Side-chain choices in a minibinder for an ATP-cone protein

The target is an ATP-cone domain-containing protein from the Microgenomates group: MDLQVQKKDGTLQPFDRSKISAGVMRSGAGIEEAENVTGQVETWAQGAAQNGVVGATELRAKVLEVLKTVNPTAGTAFESYQKPVVEPVEPESQPQV

The starting design is a minibinder of 91 residues: SFDNVDKMTFKEVGREVAKNYKIIDESKAIAKEIMDKNLDEIEKKYGNSKKGRRLRRRVKRPYVSIIEVLNKAEDKLEEIYAKADKRPRAQ

The two are predicted to dock like this:
Amino acid sequence: MDLQVQKKDGTLQPFDRSKISAGVMRSGAGIEEAENVTGQVETWAQGAAQNGVVGATELRAKVLEVLKTVNPTAGTAFESYQKPVVEPVEPESQPQV
Amino acid sequence: SFDNVDKMTFKEVGREVAKNYKIIDESKAIAKEIMDKNLDEIEKKYGNSKKGRRLRRRVKRPYVSIIEVLNKAEDKLEEIYAKADKRPRAQ
């Protein structure tokens, strides 16, 4: 597979089926659904790539589109997923775990 | 468990990865539920007073820390799955 993904910072990374499948499973889909979504997305990416490059934003949007069709609940979770933003902690106390 | 991932098939790794994502999701939900109960109790007792705001921050901080740990665990699961996908097909 010769596809590259261009990240928002301009760097290129290889297209990685397993990262797509893992992200889909992280959203609650099973392995069979994740591989189904990844296969459809890969086929689309091969057609949409320009000089072997597809944008990361476009790729994520396509994953979401396909996932919502295959597993709507997982699609909703995928759409809303963000790593937590750590809120500033007021100085009066220290973090405890 | 991934203690012997080199002896697991790609499908077996995938099933364990999916199972562990579910466990992580449930853990996040439990942590949120505990935080929400504590925040509700603080609201009922102190409202939006200065003490109430301080106590709510002290409840939220451990929750944020737990979520950060769980997110790193998810990143590790992605790495495990990707490594299994890239192994030679022969044992």
């Amino acid at each position: 597979m010769d596809l590259q993904v261009q990240k928002k910072d301009g760097t290129l990374q290889p297209f990685d089926r397993s990262k797509i499948s893992a992200g889909v499973m992280r959203s609650g889909a099973g392995i069979e659904e994740a591989e189904n979504v990844t296969g459809q997305v890969e086929t689309w990416a091969q057609g949409a790539a320009q000089n072997g490059v597809v944008g990361a934003t476009e790729l994520r949007a396509k994953v979401l589109e396909v996932l919502k069709t295959v597993n709507p609940t997982a699609g909703t979770a995928f759409e809303s997923y963000q790593k937590p933003v750590v809120e500033p902690v007021e100085p009066e106390s220290q973090p405890q775990v | 468990s991934f203690d012997n991932v080199d002896k697991m098939t790609f499908k077996e790794v995938g099933r364990e990865v999916a199972k562990n994502y579910k466990i992580i999701d449930e853990s996040k939900a439990i942590a949120k539920e505990i935080m929400d109960k504590n925040l509700d109790e603080i609201e009922k007792k102190y409202g939006n007073s200065k003490k109430g705001r301080r106590l709510r921050r002290r409840v939220k901080r451990p929750y944020v820390s737990i979520i950060e740990v769980l997110n790193k665990a998810e990143d590790k699961l992605e790495e495990i799955y990707a490594k299994a996908d890239k192994r030679p097909r022969a044992q």

The site has a helical face, where the target's hydrophobic Ala22, Met25 and Ile31 lie among charged residues such as Arg26 and Glu35, and a proline-rich loop that includes Pro84, Val86 and Glu87. The binder meets it with helices 1 and 2. All structures and outcomes here are computed predictions rather than laboratory measurements.

Each variant is made from the reference, the best design so far, and compared with it. Edited residues always belong to the binder.

Variant 1. What follows from putting asparagine in place of Val64 and arginine in place of Pro88, both in helix 2?

Prediction: The variant ranks far better and becomes the reference. Asn64 keeps valine's contact with target Val86 and adds a hydrogen bond to the backbone of Glu87. Pro88 has no steady partner, whereas Arg88 forms a salt bridge with target Glu35, despite the nearby positive charge of target Arg17. The binder also shifts, bringing its Phe10 against target Ile31 and Glu35 and breaking the bridge from its Lys86 to target Asp16. Either edit could drive the gain.

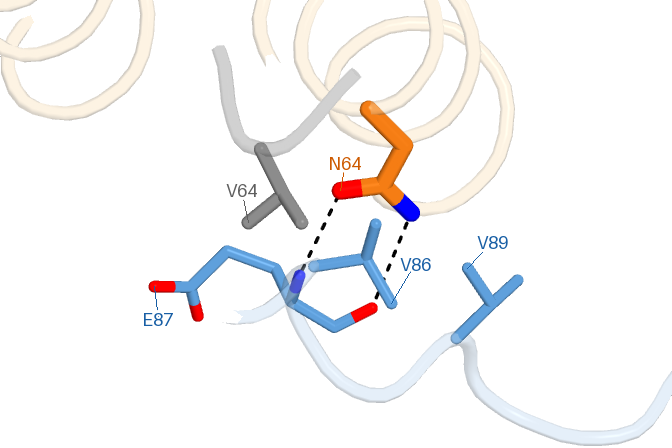
Asparagine in place of Val64, with the old side chain gray, the new one orange, and target Val86, Glu87 and Val89 blue. Here and below, any dashes link polar atoms that lie close in one sampled model; a bond that most other predictions lack is treated as absent in the text.

Variant 2. How does the design fare with tyrosine in place of Lys28 in helix 1 and leucine in place of Tyr81 in helix 2?

Prediction: It is a better predicted binder, and both edits carry forward. Tyr28 touches target Pro84 as lysine does, but offers an aromatic ring, often a good partner for proline. Leu81 gives up tyrosine's hydrogen bond to target Glu35 and settles against Ser21, Ala22 and Met25, a largely nonpolar patch that plausibly suits it. The two contributions cannot be separated.

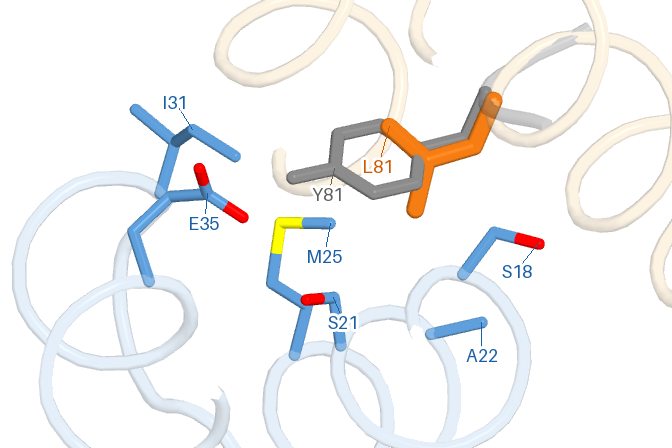
Leucine in place of binder Tyr81, beside target Ser21, Ala22, Met25 and Glu35.

Variant 3. What is the effect of arginine in place of Tyr21, phenylalanine in place of Lys60 and phenylalanine in place of Tyr63?

Prediction: Predicted binding is greatly reduced, so the reference stands. In the reference, Tyr21 of helix 1 covers target Ala22, Met25 and Arg26. On helix 2, Lys60 and Tyr63 both lie against target Glu87, and Lys60 hydrogen-bonds to the target's Pro88 backbone. The variant cannot be placed reliably, so its contacts are unknown, but removing a ring from the helical face and a positive charge from beside the acidic loop may both be costly.

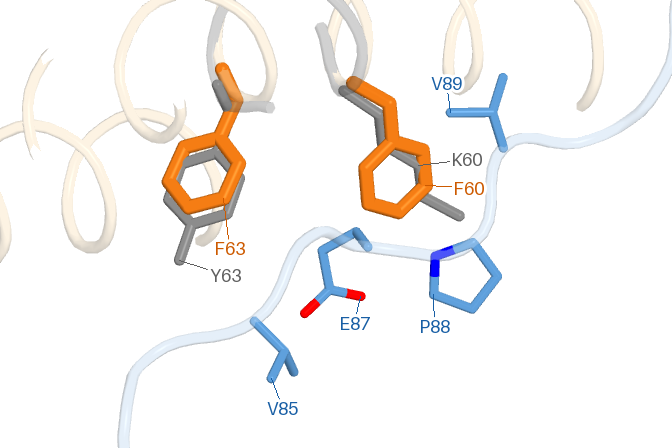
Phenylalanine in place of Lys60 and of Tyr63, laid onto the reference pose near target Glu87, Pro88 and Val89.

Variant 4. Where does a design rank with tryptophan in place of Tyr21, asparagine in place of Arg57 and tryptophan in place of Glu78?

Prediction: It ranks far worse and is dropped. Trp21 keeps target Met25 and Arg26 but loses Ala22, while Trp78 adds bulk where glutamate meets target Lys19 and Ala22. Arg57 runs along the target loop from Val89 to Glu92; Asn57 still hydrogen-bonds there but lacks the complementary charge. Crowding or lost attraction could be responsible.

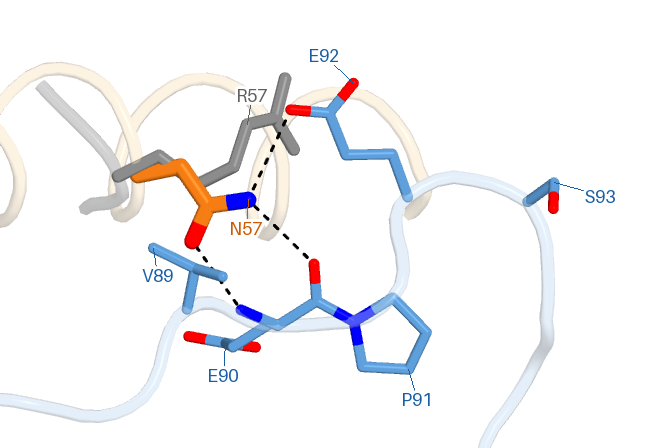
Asparagine in place of Arg57, alongside target Val89, Glu90, Pro91 and Glu92.

Variant 5. What happens with isoleucine in place of Asp36, tyrosine in place of Asn64 and phenylalanine in place of Leu81?

Prediction: Predicted binding is essentially unchanged, and the reference stays. Position 36 has no lasting target contact in either form. Tyr64, like asparagine, touches target Val86 and hydrogen-bonds to Glu87. Phe81 retains target Ser21 and Met25 while trading Ala22 for Ser18 and Ile31. Both rings seem to be accommodated, although opposing effects could cancel.

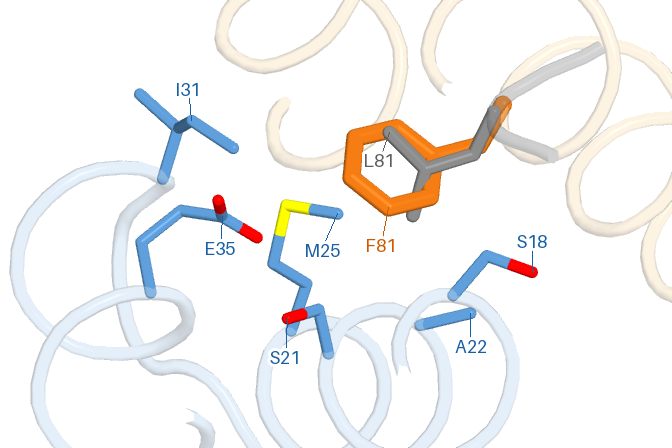
Phenylalanine in place of Leu81, with target Ser18, Ser21, Met25 and Ile31.

Variant 6. How do methionine in place of Asp25, valine in place of Ile67 and glutamine in place of Asp85 affect the ranking?

Prediction: Their predicted effect is positive, making this the new reference. In helix 1, the binder's new Met25 reaches target Arg26 and Tyr81, where aspartate makes no steady contact. In helix 2, the smaller Val67 stays on target Pro84 and Val85 but leaves Val86. Asp85 only grazes the target, whereas the longer, neutral Gln85 hydrogen-bonds to target Ser21 and Glu35. The added packing and hydrogen bonds may explain the gain, though no edit is tested alone.

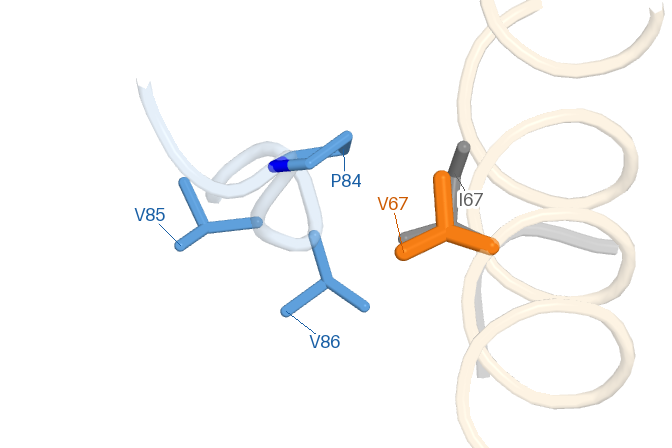
Valine in place of Ile67, next to target Pro84, Val85 and Val86.

Variant 7. What comes of arginine in place of Tyr63 together with phenylalanine in place of Asn64?

Prediction: The result is a far poorer predicted binder, and neither edit is kept. The old pair sits on target Val86 and Glu87. The variant docks differently, with Arg63 against target Arg26 and Tyr81, and Phe64 against target Tyr81 and Pro84. This suggests that the old pair helps align helix 2 with the loop.

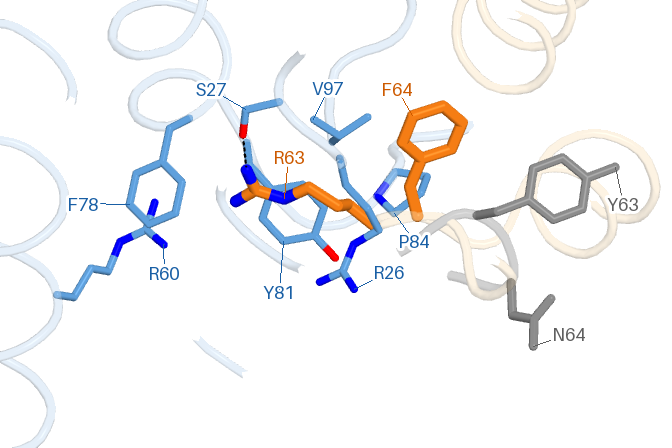
Arginine in place of Tyr63 and phenylalanine in place of Asn64, with the old binder laid onto the new pose near target Arg26, Tyr81 and Pro84.

Variant 8. How does the design respond to serine in place of Ala31 and lysine in place of Glu33, both in helix 1?

Prediction: It ranks about the same, leaving the reference in place. Neither position engages the target steadily before or after, which probably explains why even a charge reversal is tolerated.

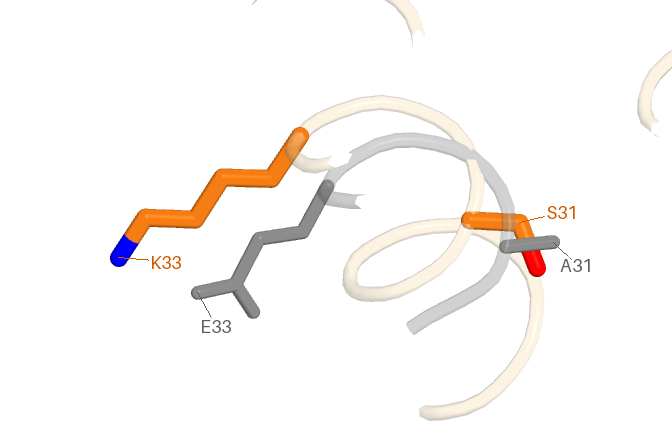
Serine in place of Ala31 and lysine in place of Glu33, with no target residue near enough to draw.

Variant 9. What do asparagine in place of Tyr63 and lysine in place of Arg88 do?

Prediction: The predicted effect is strongly negative, and the edits are discarded. Asn63 loses tyrosine's contact with target Glu87, Lys88 loses the salt bridge to target Glu35, and the binder adopts another pose. Keeping a positive charge at 88 does not preserve the bridge here, though the edit at 63 could be what displaces it.

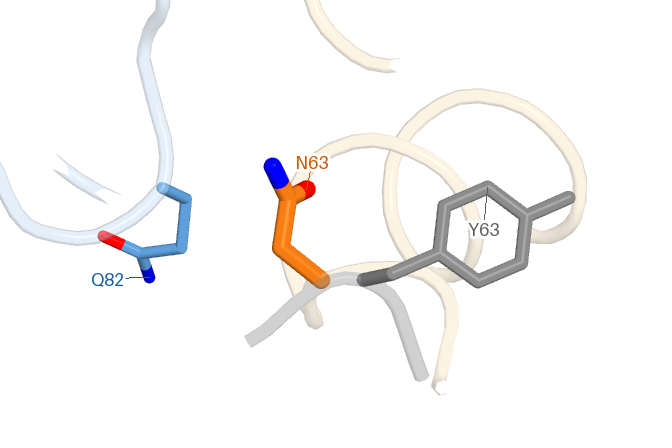
Asparagine in place of Tyr63, with the old binder laid onto the new pose near target Gln82.

Variant 10. How does a design with lysine in place of Arg53 and glutamate in place of Gln85 compare?

Prediction: The predicted effect is roughly neutral, so the reference is retained. Arg53 has no regular partner, and Lys53 only brushes target Glu90. Glu85 exchanges glutamine's hydrogen bonds for a salt bridge with target Arg17, but sits near the negative target Glu35. Attraction and repulsion may offset each other.

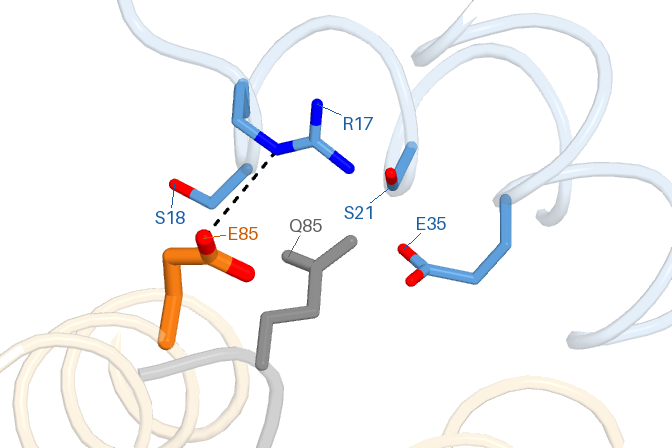
Glutamate in place of Gln85, with target Arg17, Ser21 and Glu35.

Variant 11. What results from histidine in place of Glu74 and leucine in place of Ala82, both in helix 2?

Prediction: The design ranks far worse and is set aside. Both old residues merely skim the target. His74 now hydrogen-bonds to target Arg26, and Leu82 rests against target Ser18. These apparently useful contacts do not explain the decline.

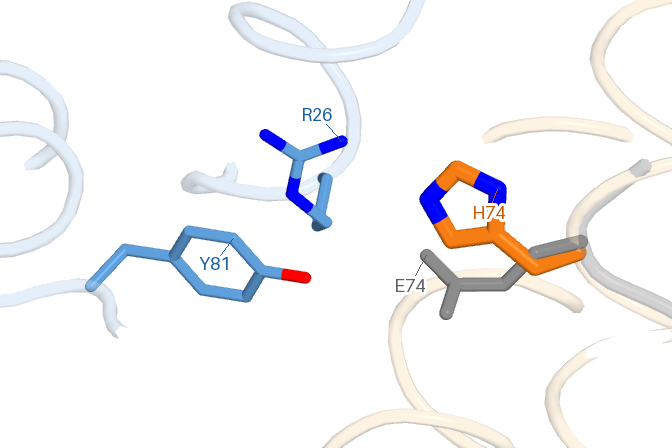
Histidine in place of Glu74, near target Arg26 and Tyr81.

Variant 12. What is the outcome of isoleucine in place of Val17 and arginine in place of Asn64?

Prediction: Predicted binding is about unchanged, and the edits are not adopted. Ile17, in helix 1, maintains valine's hydrophobic contact with target Met25. Arg64 stays on target Val86 but loses the hydrogen bond to the Glu87 backbone, which suggests that this bond is dispensable here.

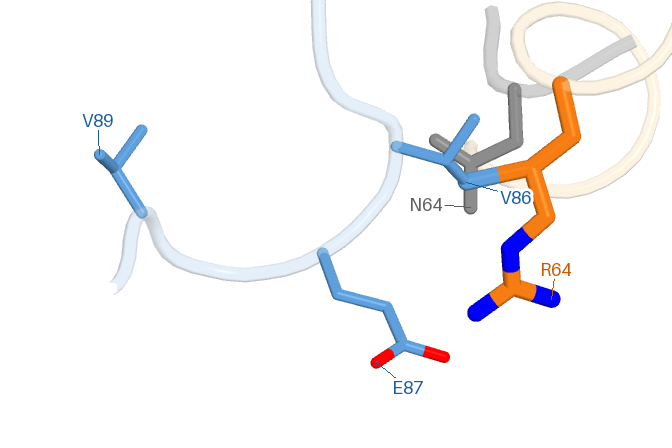
Arginine in place of Asn64, beside target Val86, Glu87 and Val89.

Variant 13. Where do isoleucine in place of Tyr21 and histidine in place of Lys50 leave the design?

Prediction: It is a poorer predicted binder, and the reference holds. Position 50 has no steady target contact either way. Ile21 touches the same target residues as tyrosine, but binder Leu81 slips from target Ser21, Ala22 and Met25 toward Ser18. The smaller, branched side chain at 21 may alter how the binder sits on the helical face.

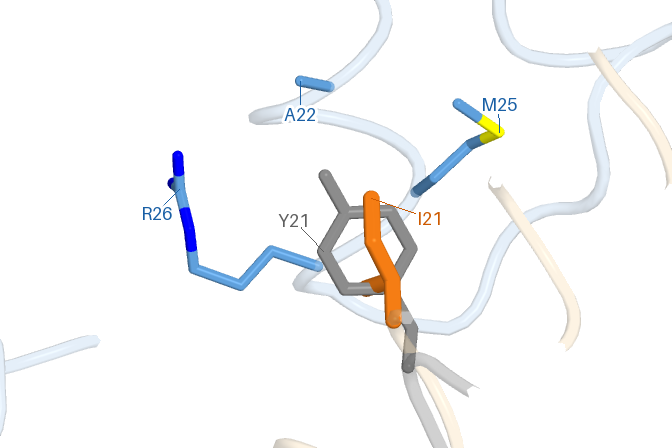
Isoleucine in place of Tyr21, with target Ala22, Met25 and Arg26.

Variant 14. What if isoleucine in place of Tyr21 comes with serine in place of Asn64?

Prediction: Predicted binding is sharply reduced, and neither edit carries forward. Ile21 still meets target Ala22, Met25 and Arg26, and Ser64 preserves asparagine's contacts, including the backbone hydrogen bond. Elsewhere, binder Lys60 loses target Pro88 and Val89, but that also happens without penalty in variant 12. Comparison with variant 13 hints that serine adds a cost, which the contacts leave unexplained.

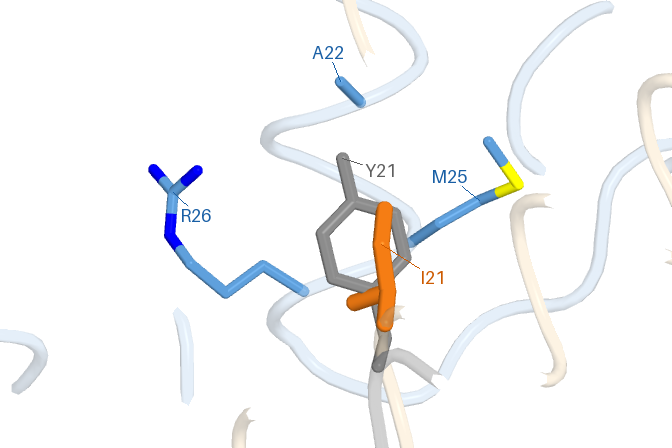
Isoleucine in place of Tyr21 in this variant, facing target Ala22, Met25 and Arg26.

Variant 15. How do tryptophan in place of Gly14 in helix 1 and leucine in place of Glu68 in helix 2 fare?

Prediction: They give a far poorer predicted binder and are not kept. Glycine and glutamate make only glancing contact, whereas Trp14 lies on target Met25, Ile31 and Ala34, and Leu68 on target Val86. Meanwhile binder Phe10 loses target Glu35, and binder Leu81 loses target Ile31. The bulky ring may disturb its neighbours' packing.

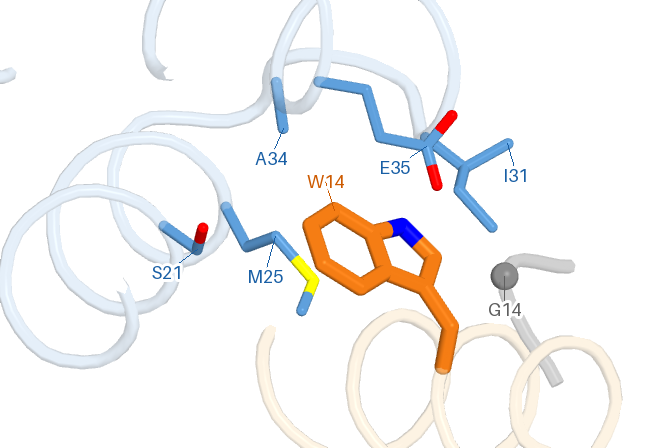
Tryptophan in place of Gly14, near target Met25, Ile31 and Ala34.

Variant 16. What follows from leucine in place of Tyr63 and lysine in place of Gln85?

Prediction: The variant ranks far worse, so the reference remains. Leu63 scarcely reaches target Glu87, on which tyrosine rests. Lys85 keeps the hydrogen bond to target Ser21 but loses the one to Glu35, despite its opposite charge. Either loss could matter, although the earlier variants at position 63 point toward the missing tyrosine.

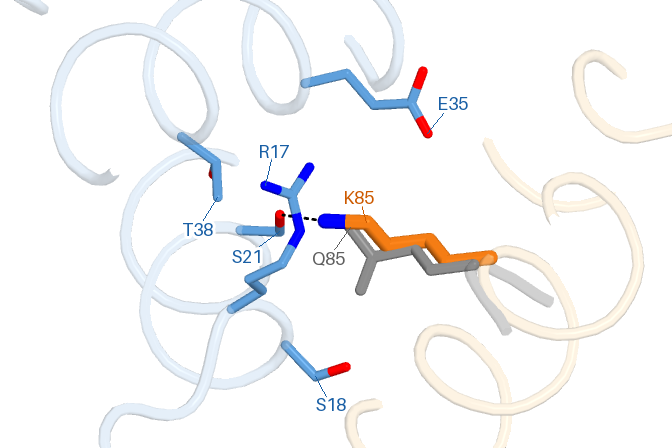
Lysine in place of Gln85, with target Arg17, Ser21 and Glu35.

The best design overall is variant 6, which includes the edits of variants 1 and 2 and ranks far better than the start: SFDNVDKMTFKEVGREVAKNYKIIMESYAIAKEIMDKNLDEIEKKYGNSKKGRRLRRRVKRPYNSIVEVLNKAEDKLEEILAKAQKRRRAQ

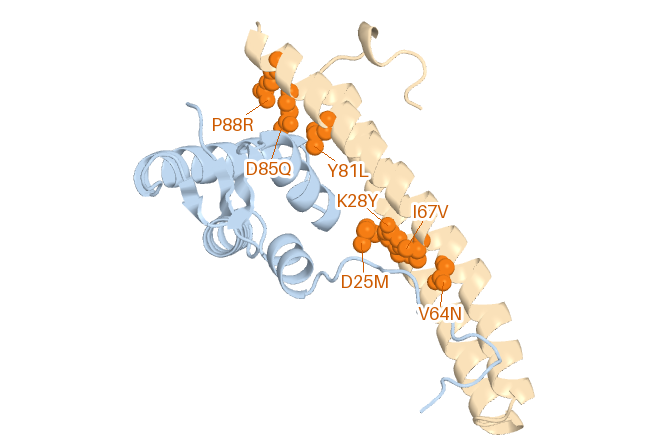
The final complex, with the target pale blue, the binder pale orange and the side chains that differ from the start as orange spheres.

On the target's helical face, the predictions favor close hydrophobic packing around Ala22, Met25 and Ile31, supplied by binder Phe10, Val17, Tyr21 and Leu81, with the binder's Met25 reaching target Arg26. Isoleucine at 17 and phenylalanine at 81 appear acceptable. At the polar edge, they favor binder Gln85 and Arg88 as hydrogen-bonding and salt-bridge partners for target Glu35, though glutamate at 85 seems tolerated.

Along the target's loop, they favor binder Tyr28 and Val67 against Pro84, and binder Arg57, Lys60 and Tyr63 beside the acidic stretch that begins at Glu87. Binder position 64 accommodates asparagine, tyrosine or arginine, while the variants carrying phenylalanine or serine there rank far worse.

The predictions argue against replacing binder Tyr21 or Tyr63, since every variant that does so ranks lower, and against added bulk at binder positions 14, 78 and 82. Because the edits come in groups, these preferences are inferences, and a new contact alone is no assurance of better predicted binding.